Changing a minibinder against a bacterial methyltransferase domain protein

The target is a bacterial methyltransferase type 11 domain-containing protein.

Target sequence: MNNYVCSEYHGPQYRSGETVNGVLHEDLMNLSFDDASIDIVLSSDVLEHVPRPYDAHRQIWRVLKPGGRHIFTVPFHLTEFLDETRAVHDENGELRLMKEPKYHGDPLRPEGALVYTIFSLQMLVEMSKIGFRTNMYHLYKPWYGILGSNAIVFEAIKV

Starting binder sequence: MRRYHITLRLIARGGGRIRREQYVDVEVETDEDALRALRAMVELAERAARDAEDSIAQIIVYRD

Predicted starting complex, target first:
């Protein structure tokens, strides 16, 4: 039984649900899946690259079954109050840098993936507003991950 | 009115059992008030953790 679907973001010219070079294309801000159709969503260091991350979380909430979960990692400042917004798109769709641009590596783009947001305690409240019960784990023994700031994992449950 | 449920769990540095658990039901008028309460809990827990060589292992937040 195939209960696993893997996808990538291939660019703004594609629509969610298309296949690009044999790989499913999904834009997290507009997922192709039906309401309440998925048990578990996994994402690792993806949401910081989404221009409107809470729109993406609402889409993930939509496609999850009740009791379903999003397990994810993002850059996160435990001691900060508000999210750090680094870039936005204005009403005309133009990119506006709020801070010096920061990029992460991206196998699909040689310039990397722009970081729009570094998250904070605000995220836990925003997730609650969407309808998640969000559980932050700070992993002390990072046998399976990167040390330091990457030792934090989130489990958001649709309640 | 909005009811938030906030849980913090602290663990000894080096792993092991949960050393402390703080749980608060907070009824607030706005989601921003809930964020202030969460911040206060985290700040207090961080200070206590530093003194005891503990760390925050888990935060759980949800709204009714």
């Amino acid at each position: 039984m195939n209960n696993y679907v893997c996808s990538e973001y291939h660019g703004p010219q594609y629509r969610s649900g298309e296949t690009v070079n044999g790989v499913l294309h999904e834009d997290l801000m507009n997922l192709s899946f039906d309401d309440a159709s998925i048990d578990i969503v996994l994402s690792s260091d993806v949401l910081e690259h989404v221009p409107r991350p809470y729109d993406a979380h609402r889409q993930i909430w939509r496609v999850l079954k009740p009791g379903g979960r999003h397990i994810f990692t993002v850059p996160f400042h435990l001691t900060e109050f508000l999210d750090e917004t680094r870039a936005v798109h204005d009403e005309n769709g133009e990119l506006r840098l709020m801070k010096e641009p920061k990029y992460h590596g991206d196998p699909l783009r040689p310039e990397g993936a722009l970081v729009y947001t570094i998250f904070s305690l605000q995220m836990l409240v925003e997730m609650s507003k969407i309808g998640f019960r969000t559980n932050m784990y700070h992993l002390y023994k990072p046998w399976y991950g990167i040390l330091g700031s990457n030792a934090i994992v989130f489990e958001a449950i649709k309640v | 009115m909005r009811r938030y449920h906030i849980t913090l769990r602290l663990i000894a540095r080096g792993g092991g059992r949960i050393r402390r658990e703080q749980y608060v039901d907070v009824e607030v008028e706005t989601d921003e008030d809930a964020l202030r309460a969460l911040r206060a809990m985290v700040e207090l827990a961080e200070r206590a953790a530093r003194d005891a060589e503990d760390s925050i292992a888990q935060i759980i937040v949800y709204r009714d």

All structures and binding changes here are computed, not measured.

The first variant changes the binder by p.Arg36Tyr and p.Gln58Pro. Arg36, in its helix, lies against target Phe81; Gln58, in its third strand, hydrogen-bonds to target Asn135 and touches Tyr137. With these changes, the binder is predicted to hold the target far less firmly. No reliable complex emerges. Proline is a plausible cause, since it lacks a backbone NH and distorts strands.

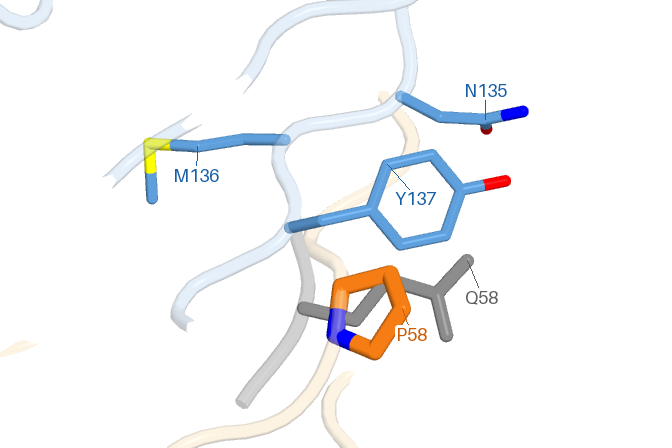
The p.Gln58Pro site, with the old side chain gray, the new one orange, and target Asn135, Met136 and Tyr137 blue. Here and below, any dashes link polar atoms that lie close in one sampled model; the description keeps to bonds found in a majority of the models.

Next, p.Ala57Arg replaces a strand residue whose backbone pairs with target His138. Predicted binding worsens. Arginine keeps that pairing and adds packing and a hydrogen bond with target Tyr137, so the contacts do not explain the loss.

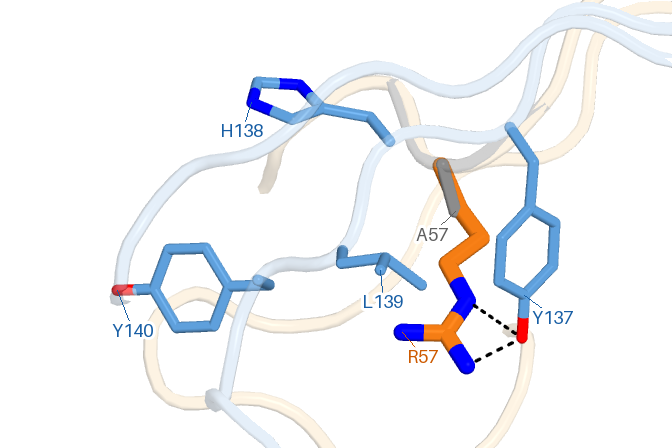
The p.Ala57Arg site with target Tyr137, His138, Leu139 and Tyr140.

Again from the start, p.Tyr4Phe comes with p.Ile56Leu. Tyr4, in the first strand, touches target Val125; Ile56, in the third, makes a backbone hydrogen bond to target His138. Owing to this pair, the modelled complex strengthens, and this becomes the best design so far. Phe4 reaches target Lys129 as well as Val125, and Leu56 adds packing against target Leu78, Met136 and His138. Binder Asp31 gains a salt bridge to target Lys129, though it nears the like-charged Glu126 and some packing is lost elsewhere. Better nonpolar fit may explain the gain, but neither change can be credited alone.

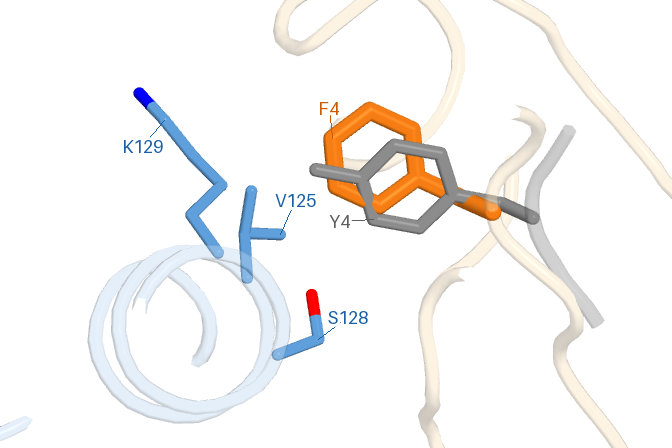
The p.Tyr4Phe site with target Val125, Ser128 and Lys129.

On that background come p.Leu38Ile and p.Tyr62Thr. Leu38, in the helix, meets target Leu121 and Leu124, while Tyr62, in the third strand, rests on target Arg133. The pair is expected to weaken the complex greatly. Without a dependable pose, there are no contacts to explain why.

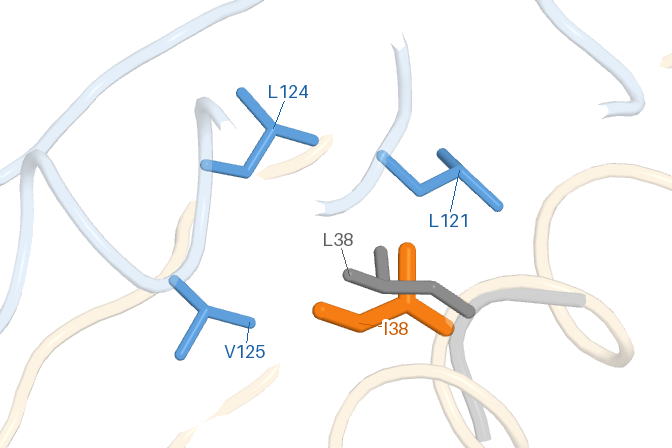
The p.Leu38Ile site with target Leu121, Leu124 and Val125.

The same residues, facing the target's leucines and Arg133, now undergo p.Leu38Tyr and p.Tyr62His. The modelled binder holds the target far less firmly. It also sits differently: Tyr38 meets target Leu78, Leu121 and Met136 and hydrogen-bonds to His138, while His62 hydrogen-bonds to target Arg133 and touches Asn135. The larger ring at 38 may not fit the original arrangement.

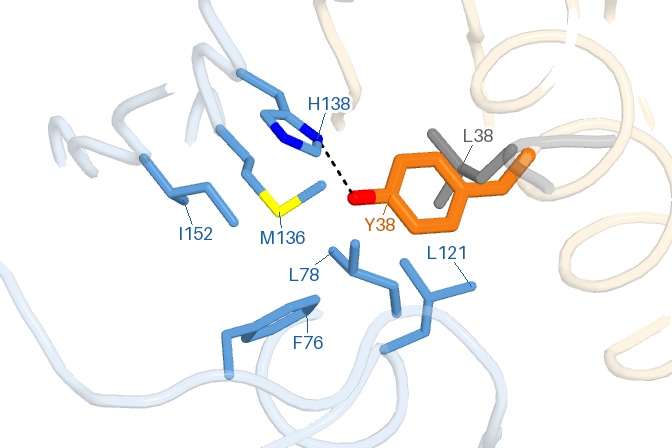
The p.Leu38Tyr site, with the old binder laid onto the new pose, near target Leu78, Leu121, Met136 and His138.

In the helix, p.Ala34Met and p.Glu46Ser replace an alanine against target Val125 and a glutamate that only grazes target Thr79. Computed binding worsens sharply, with no convincing placement. Methionine may crowd a space suited to alanine, and serine may make the helix less stable.

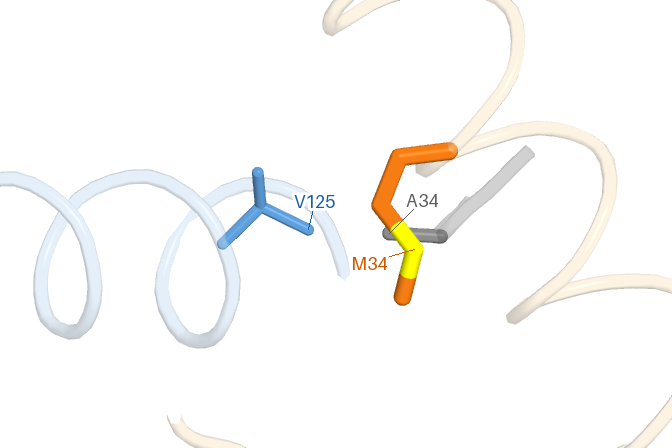
The p.Ala34Met site with target Val125.

Another variant combines p.Leu35Gln and p.Ile59Tyr. Leu35, in the helix, contacts target Leu121, Gln122 and Val125; Ile59 meets target Met136 through both side chain and backbone. Owing to these changes, the predicted complex weakens greatly, and its geometry becomes uncertain. A polar amide on a greasy patch, or a bulky ring at the strand pairing, could be responsible.

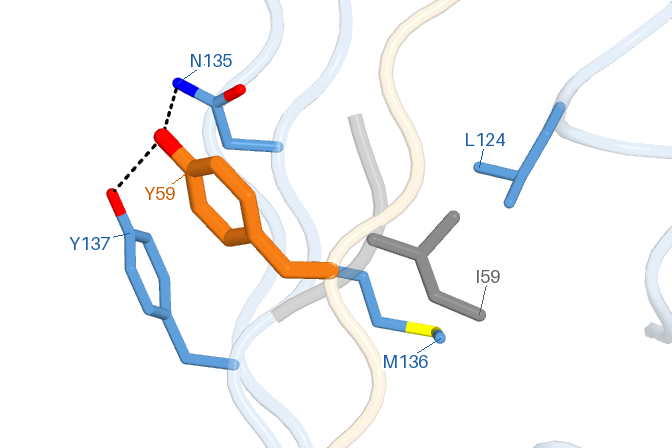
The p.Ile59Tyr site with target Leu124, Asn135, Met136 and Tyr137.

The changes p.Ala34Lys and p.Ile59Arg revisit the contacts with target Val125 and Met136, respectively. They are expected to weaken the complex severely. No trustworthy pose results. Both put long, charged side chains against nonpolar surface, where space and water are probably scarce.

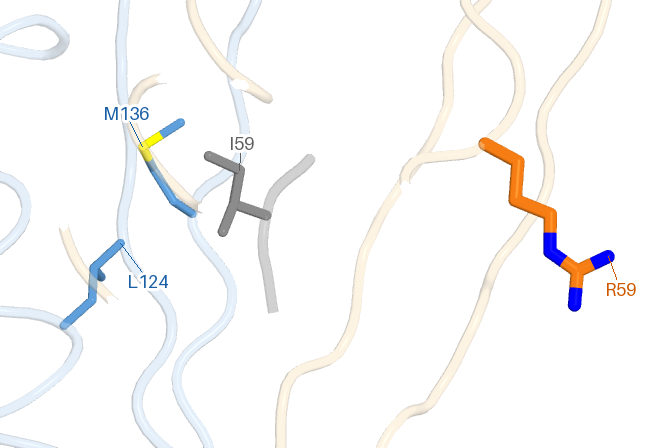
The p.Ile59Arg variant laid onto the earlier design's pose, with target Leu124 and Met136.

Now consider p.Asp31Asn with p.Leu35Met. Asp31 forms the salt bridge to target Lys129, touches Val125 and lies near Glu126; Leu35 covers target Leu121, Gln122 and Val125. With these changes, the binder is predicted to hold less firmly. Met35 keeps leucine's partners and adds target Phe81, but Asn31 makes only a hydrogen bond to target Lys129. Losing the salt bridge may cost more than relieving the repulsion saves.

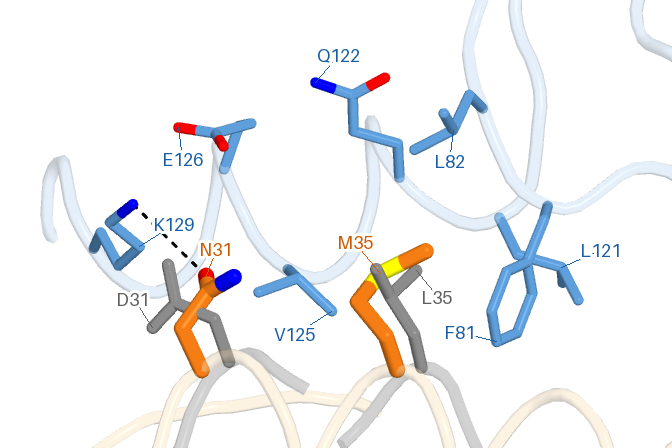
The p.Leu35Met and p.Asp31Asn sites with target Phe81, Leu121, Gln122, Val125, Glu126 and Lys129.

The pair p.Phe4Val and p.Val61Gln alters two strands. Phe4 lies on target Val125 and Lys129; Val61 touches target Leu124 and pairs with the backbone of Thr134. Predicted binding worsens greatly, and the binder cannot be placed reliably. Shrinking one side chain and making the other polar probably sacrifices hydrophobic packing.

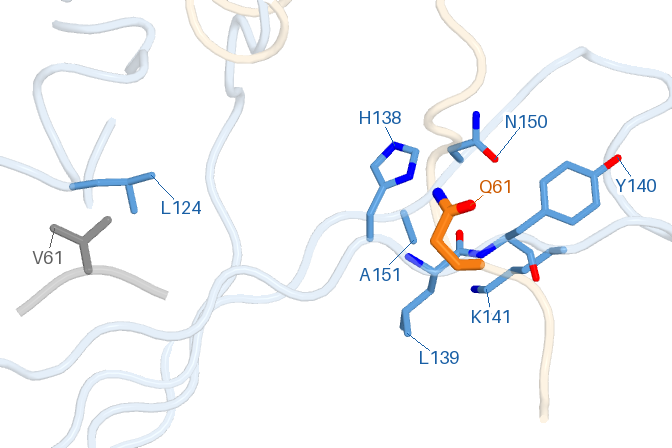
The p.Val61Gln variant laid onto the earlier design's pose, with target residues including Leu124.

A single change, p.Ile60Thr, replaces a strand residue resting on target Arg133 and Asn135. Owing to it, the computed complex strengthens, and Thr60 joins the best design so far. Threonine still touches target Arg133 and now hydrogen-bonds to Asn135, although binder Ala34 and Leu56 lose some packing. It keeps the branched shape that strands favor, and its hydroxyl likely suits these polar neighbors.

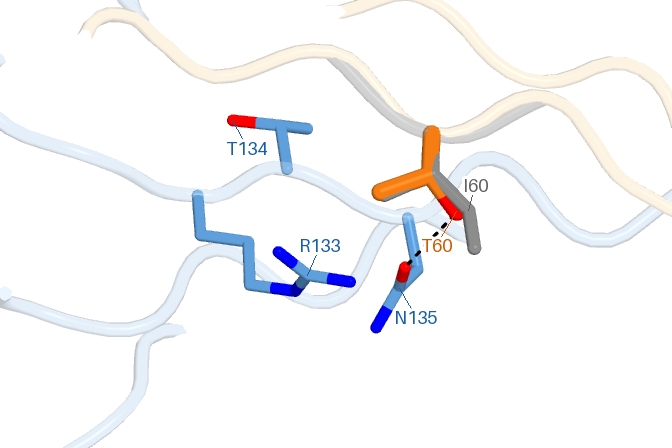
The p.Ile60Thr site with target Arg133, Thr134 and Asn135.

Then p.Arg39Gly replaces a helix residue lying on target Phe81, while p.Thr60Ile replaces the hydrogen-bond partner of target Asn135. Together they are expected to weaken the complex greatly. Ile60 packs without that bond, and Gly39 scarcely reaches target Phe81 and Leu121. The loss exceeds the earlier gain from threonine, suggesting that glycine also hurts, through lost packing or a looser helix.

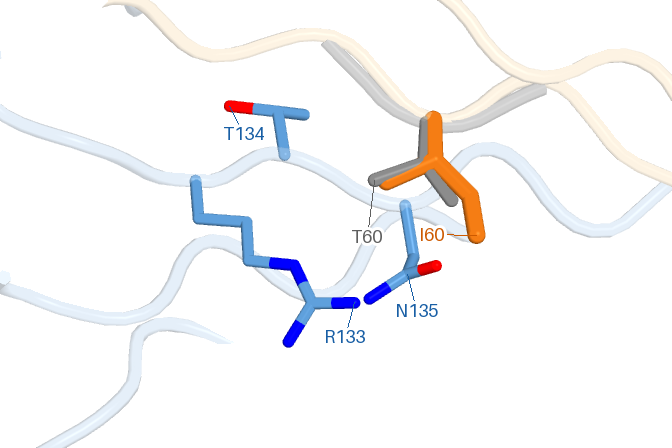
The p.Thr60Ile site with target Arg133, Thr134 and Asn135.

The change p.Gln58Ala shortens the side chain that hydrogen-bonds to target Asn135 and touches Tyr137. The modelled binder holds about as firmly, and the change is not kept. Alanine still touches target Tyr137, so this hydrogen bond appears dispensable.

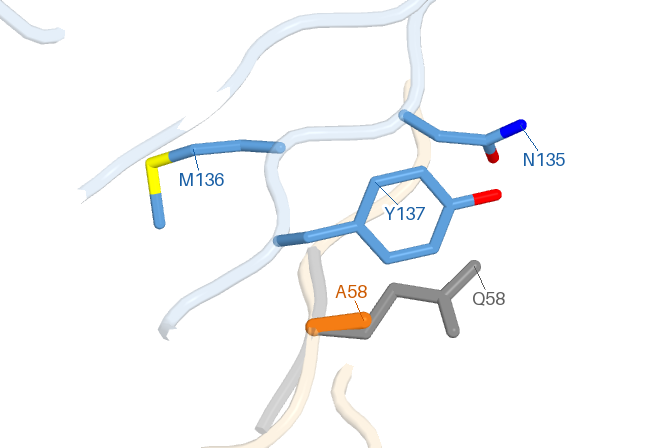
The p.Gln58Ala site with target Asn135, Met136 and Tyr137.

Next come p.Val42Ile and p.Ile59Asn. Val42, in the helix, contacts target Leu78 and Leu121, and Ile59 lies against target Met136. Computed binding worsens sharply, leaving no credible pose. Tyrosine, arginine and asparagine at 59 all accompany large losses, suggesting a need for an aliphatic side chain, though none is tested alone.

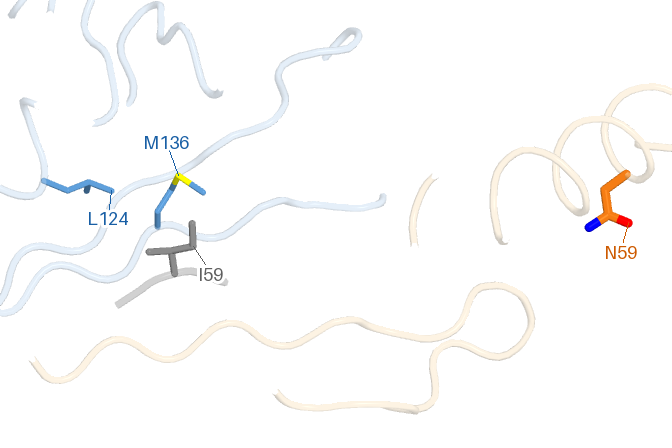
The p.Ile59Asn variant laid onto the earlier design's pose, with target Leu124 and Met136.

Along the third strand, p.Gln58Arg is paired with p.Arg63Tyr. Gln58 engages target Asn135 and Tyr137, and Arg63 lies against target Ser128 and Lys129. Owing to these changes, the predicted complex strengthens, and both enter the best design so far. Each keeps its partners, though Arg58 lacks glutamine's hydrogen bond. Binder Arg36, Ala49 and Asp54 gain contacts with target Phe81, Tyr140 and Lys141, respectively, while some other helix contacts lapse. Removing a positive charge beside target Lys129 may help, but the two effects cannot be separated.

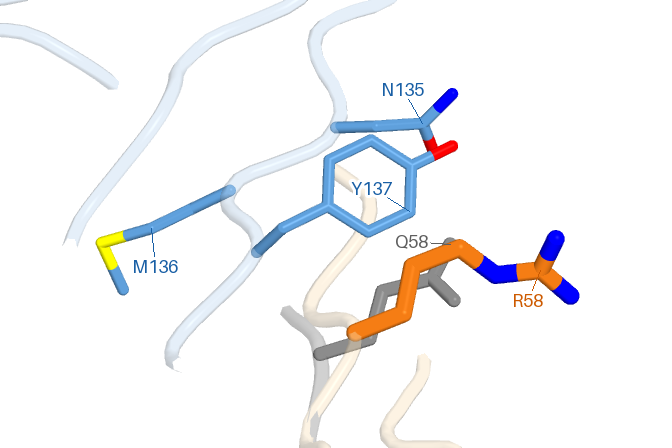
The p.Gln58Arg site with target Asn135, Met136 and Tyr137.

On its own, p.Tyr62Thr removes the ring resting on target Arg133. It is expected to leave the complex essentially unchanged, and is not carried forward. Threonine touches the same arginine, so the ring seems unnecessary here.

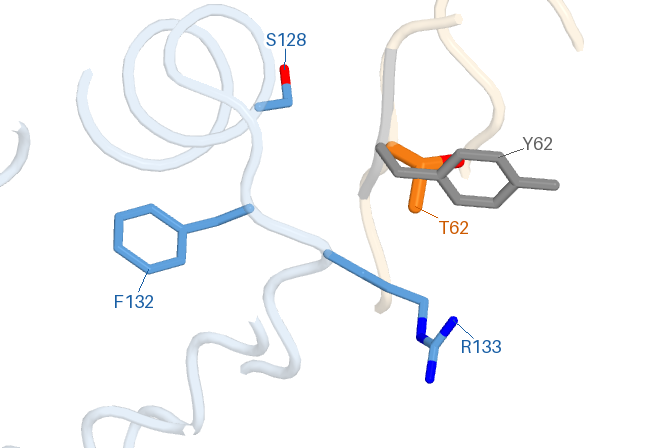
The p.Tyr62Thr site with target Ser128, Phe132 and Arg133.

The change p.Leu38Ile returns with p.Glu46Ala. Leu38 contacts target Leu121 and Leu124, whereas Glu46 only brushes target Leu78 and Thr79. The binder is predicted to hold about as firmly, and neither change is kept. Ile38 retains both leucine contacts, and Ala46 has no steady partner. Thus p.Leu38Ile and p.Tyr62Thr are each tolerated here; their earlier joint loss may reflect the combination or the different background.

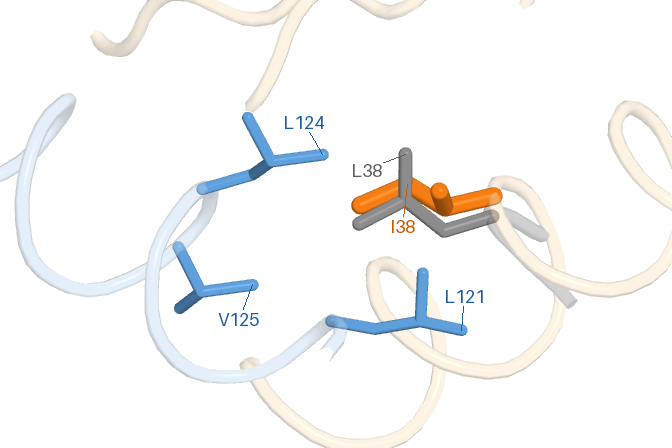
The p.Leu38Ile site with target Leu121, Leu124 and Val125.

Taken alone, p.Arg36Tyr replaces an arginine lying against target Phe81. Predicted binding holds about level, and Arg36 stays. Tyrosine meets the same ring, which points to proline as the first variant's problem, although the background differs.

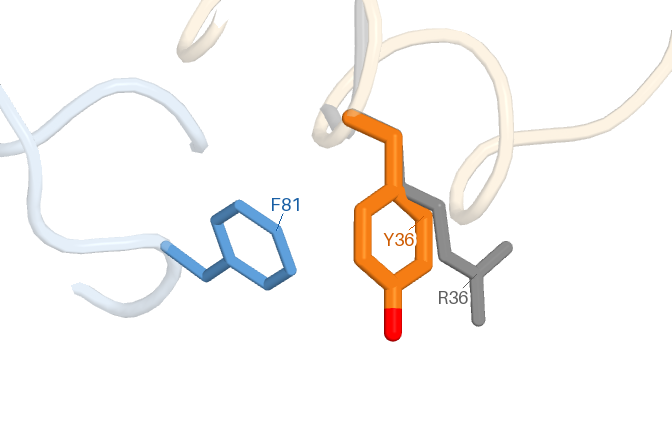
The p.Arg36Tyr site with target Phe81.

The best design overall carries p.Tyr4Phe, p.Ile56Leu, p.Gln58Arg, p.Ile60Thr and p.Arg63Tyr. It is predicted to bind far better than the start, with a confidently modelled interface.

Final binder sequence: MRRFHITLRLIARGGGRIRREQYVDVEVETDEDALRALRAMVELAERAARDAEDSLARITVYYD

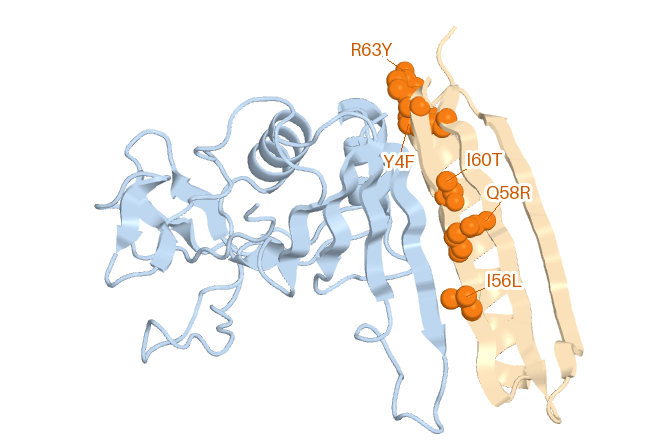
The whole final complex, with the target pale blue, the binder pale orange, and side chains that differ from the start as orange spheres.

The predictions favor a binder strand that pairs, through positions 55, 57, 59 and 61, with the backbone of target Tyr140, His138, Met136 and Thr134. Along it they favor small Ala57, aliphatic Ile59 and Val61, and a threonine at 60 to hydrogen-bond with target Asn135. Leu56, which ends up against target Tyr137 and Leu139, belongs to a favored pair of changes, as do the aromatic Phe4 and Tyr63 beside target Lys129.

In the binder's helix, the predictions favor a small residue at 34 and aliphatic side chains at 35, 38 and 42 to cover target Leu78, Leu121, Leu124 and Val125. They also favor keeping Asp31 opposite target Lys129 and the long Arg39 against target Phe81. Binder positions 36, 46, 58 and 62 allow some freedom. The things to avoid, inferred mostly from paired changes, are proline in the pairing strand, glycine in the helix, and oversized, polar or charged side chains in the nonpolar center of the interface.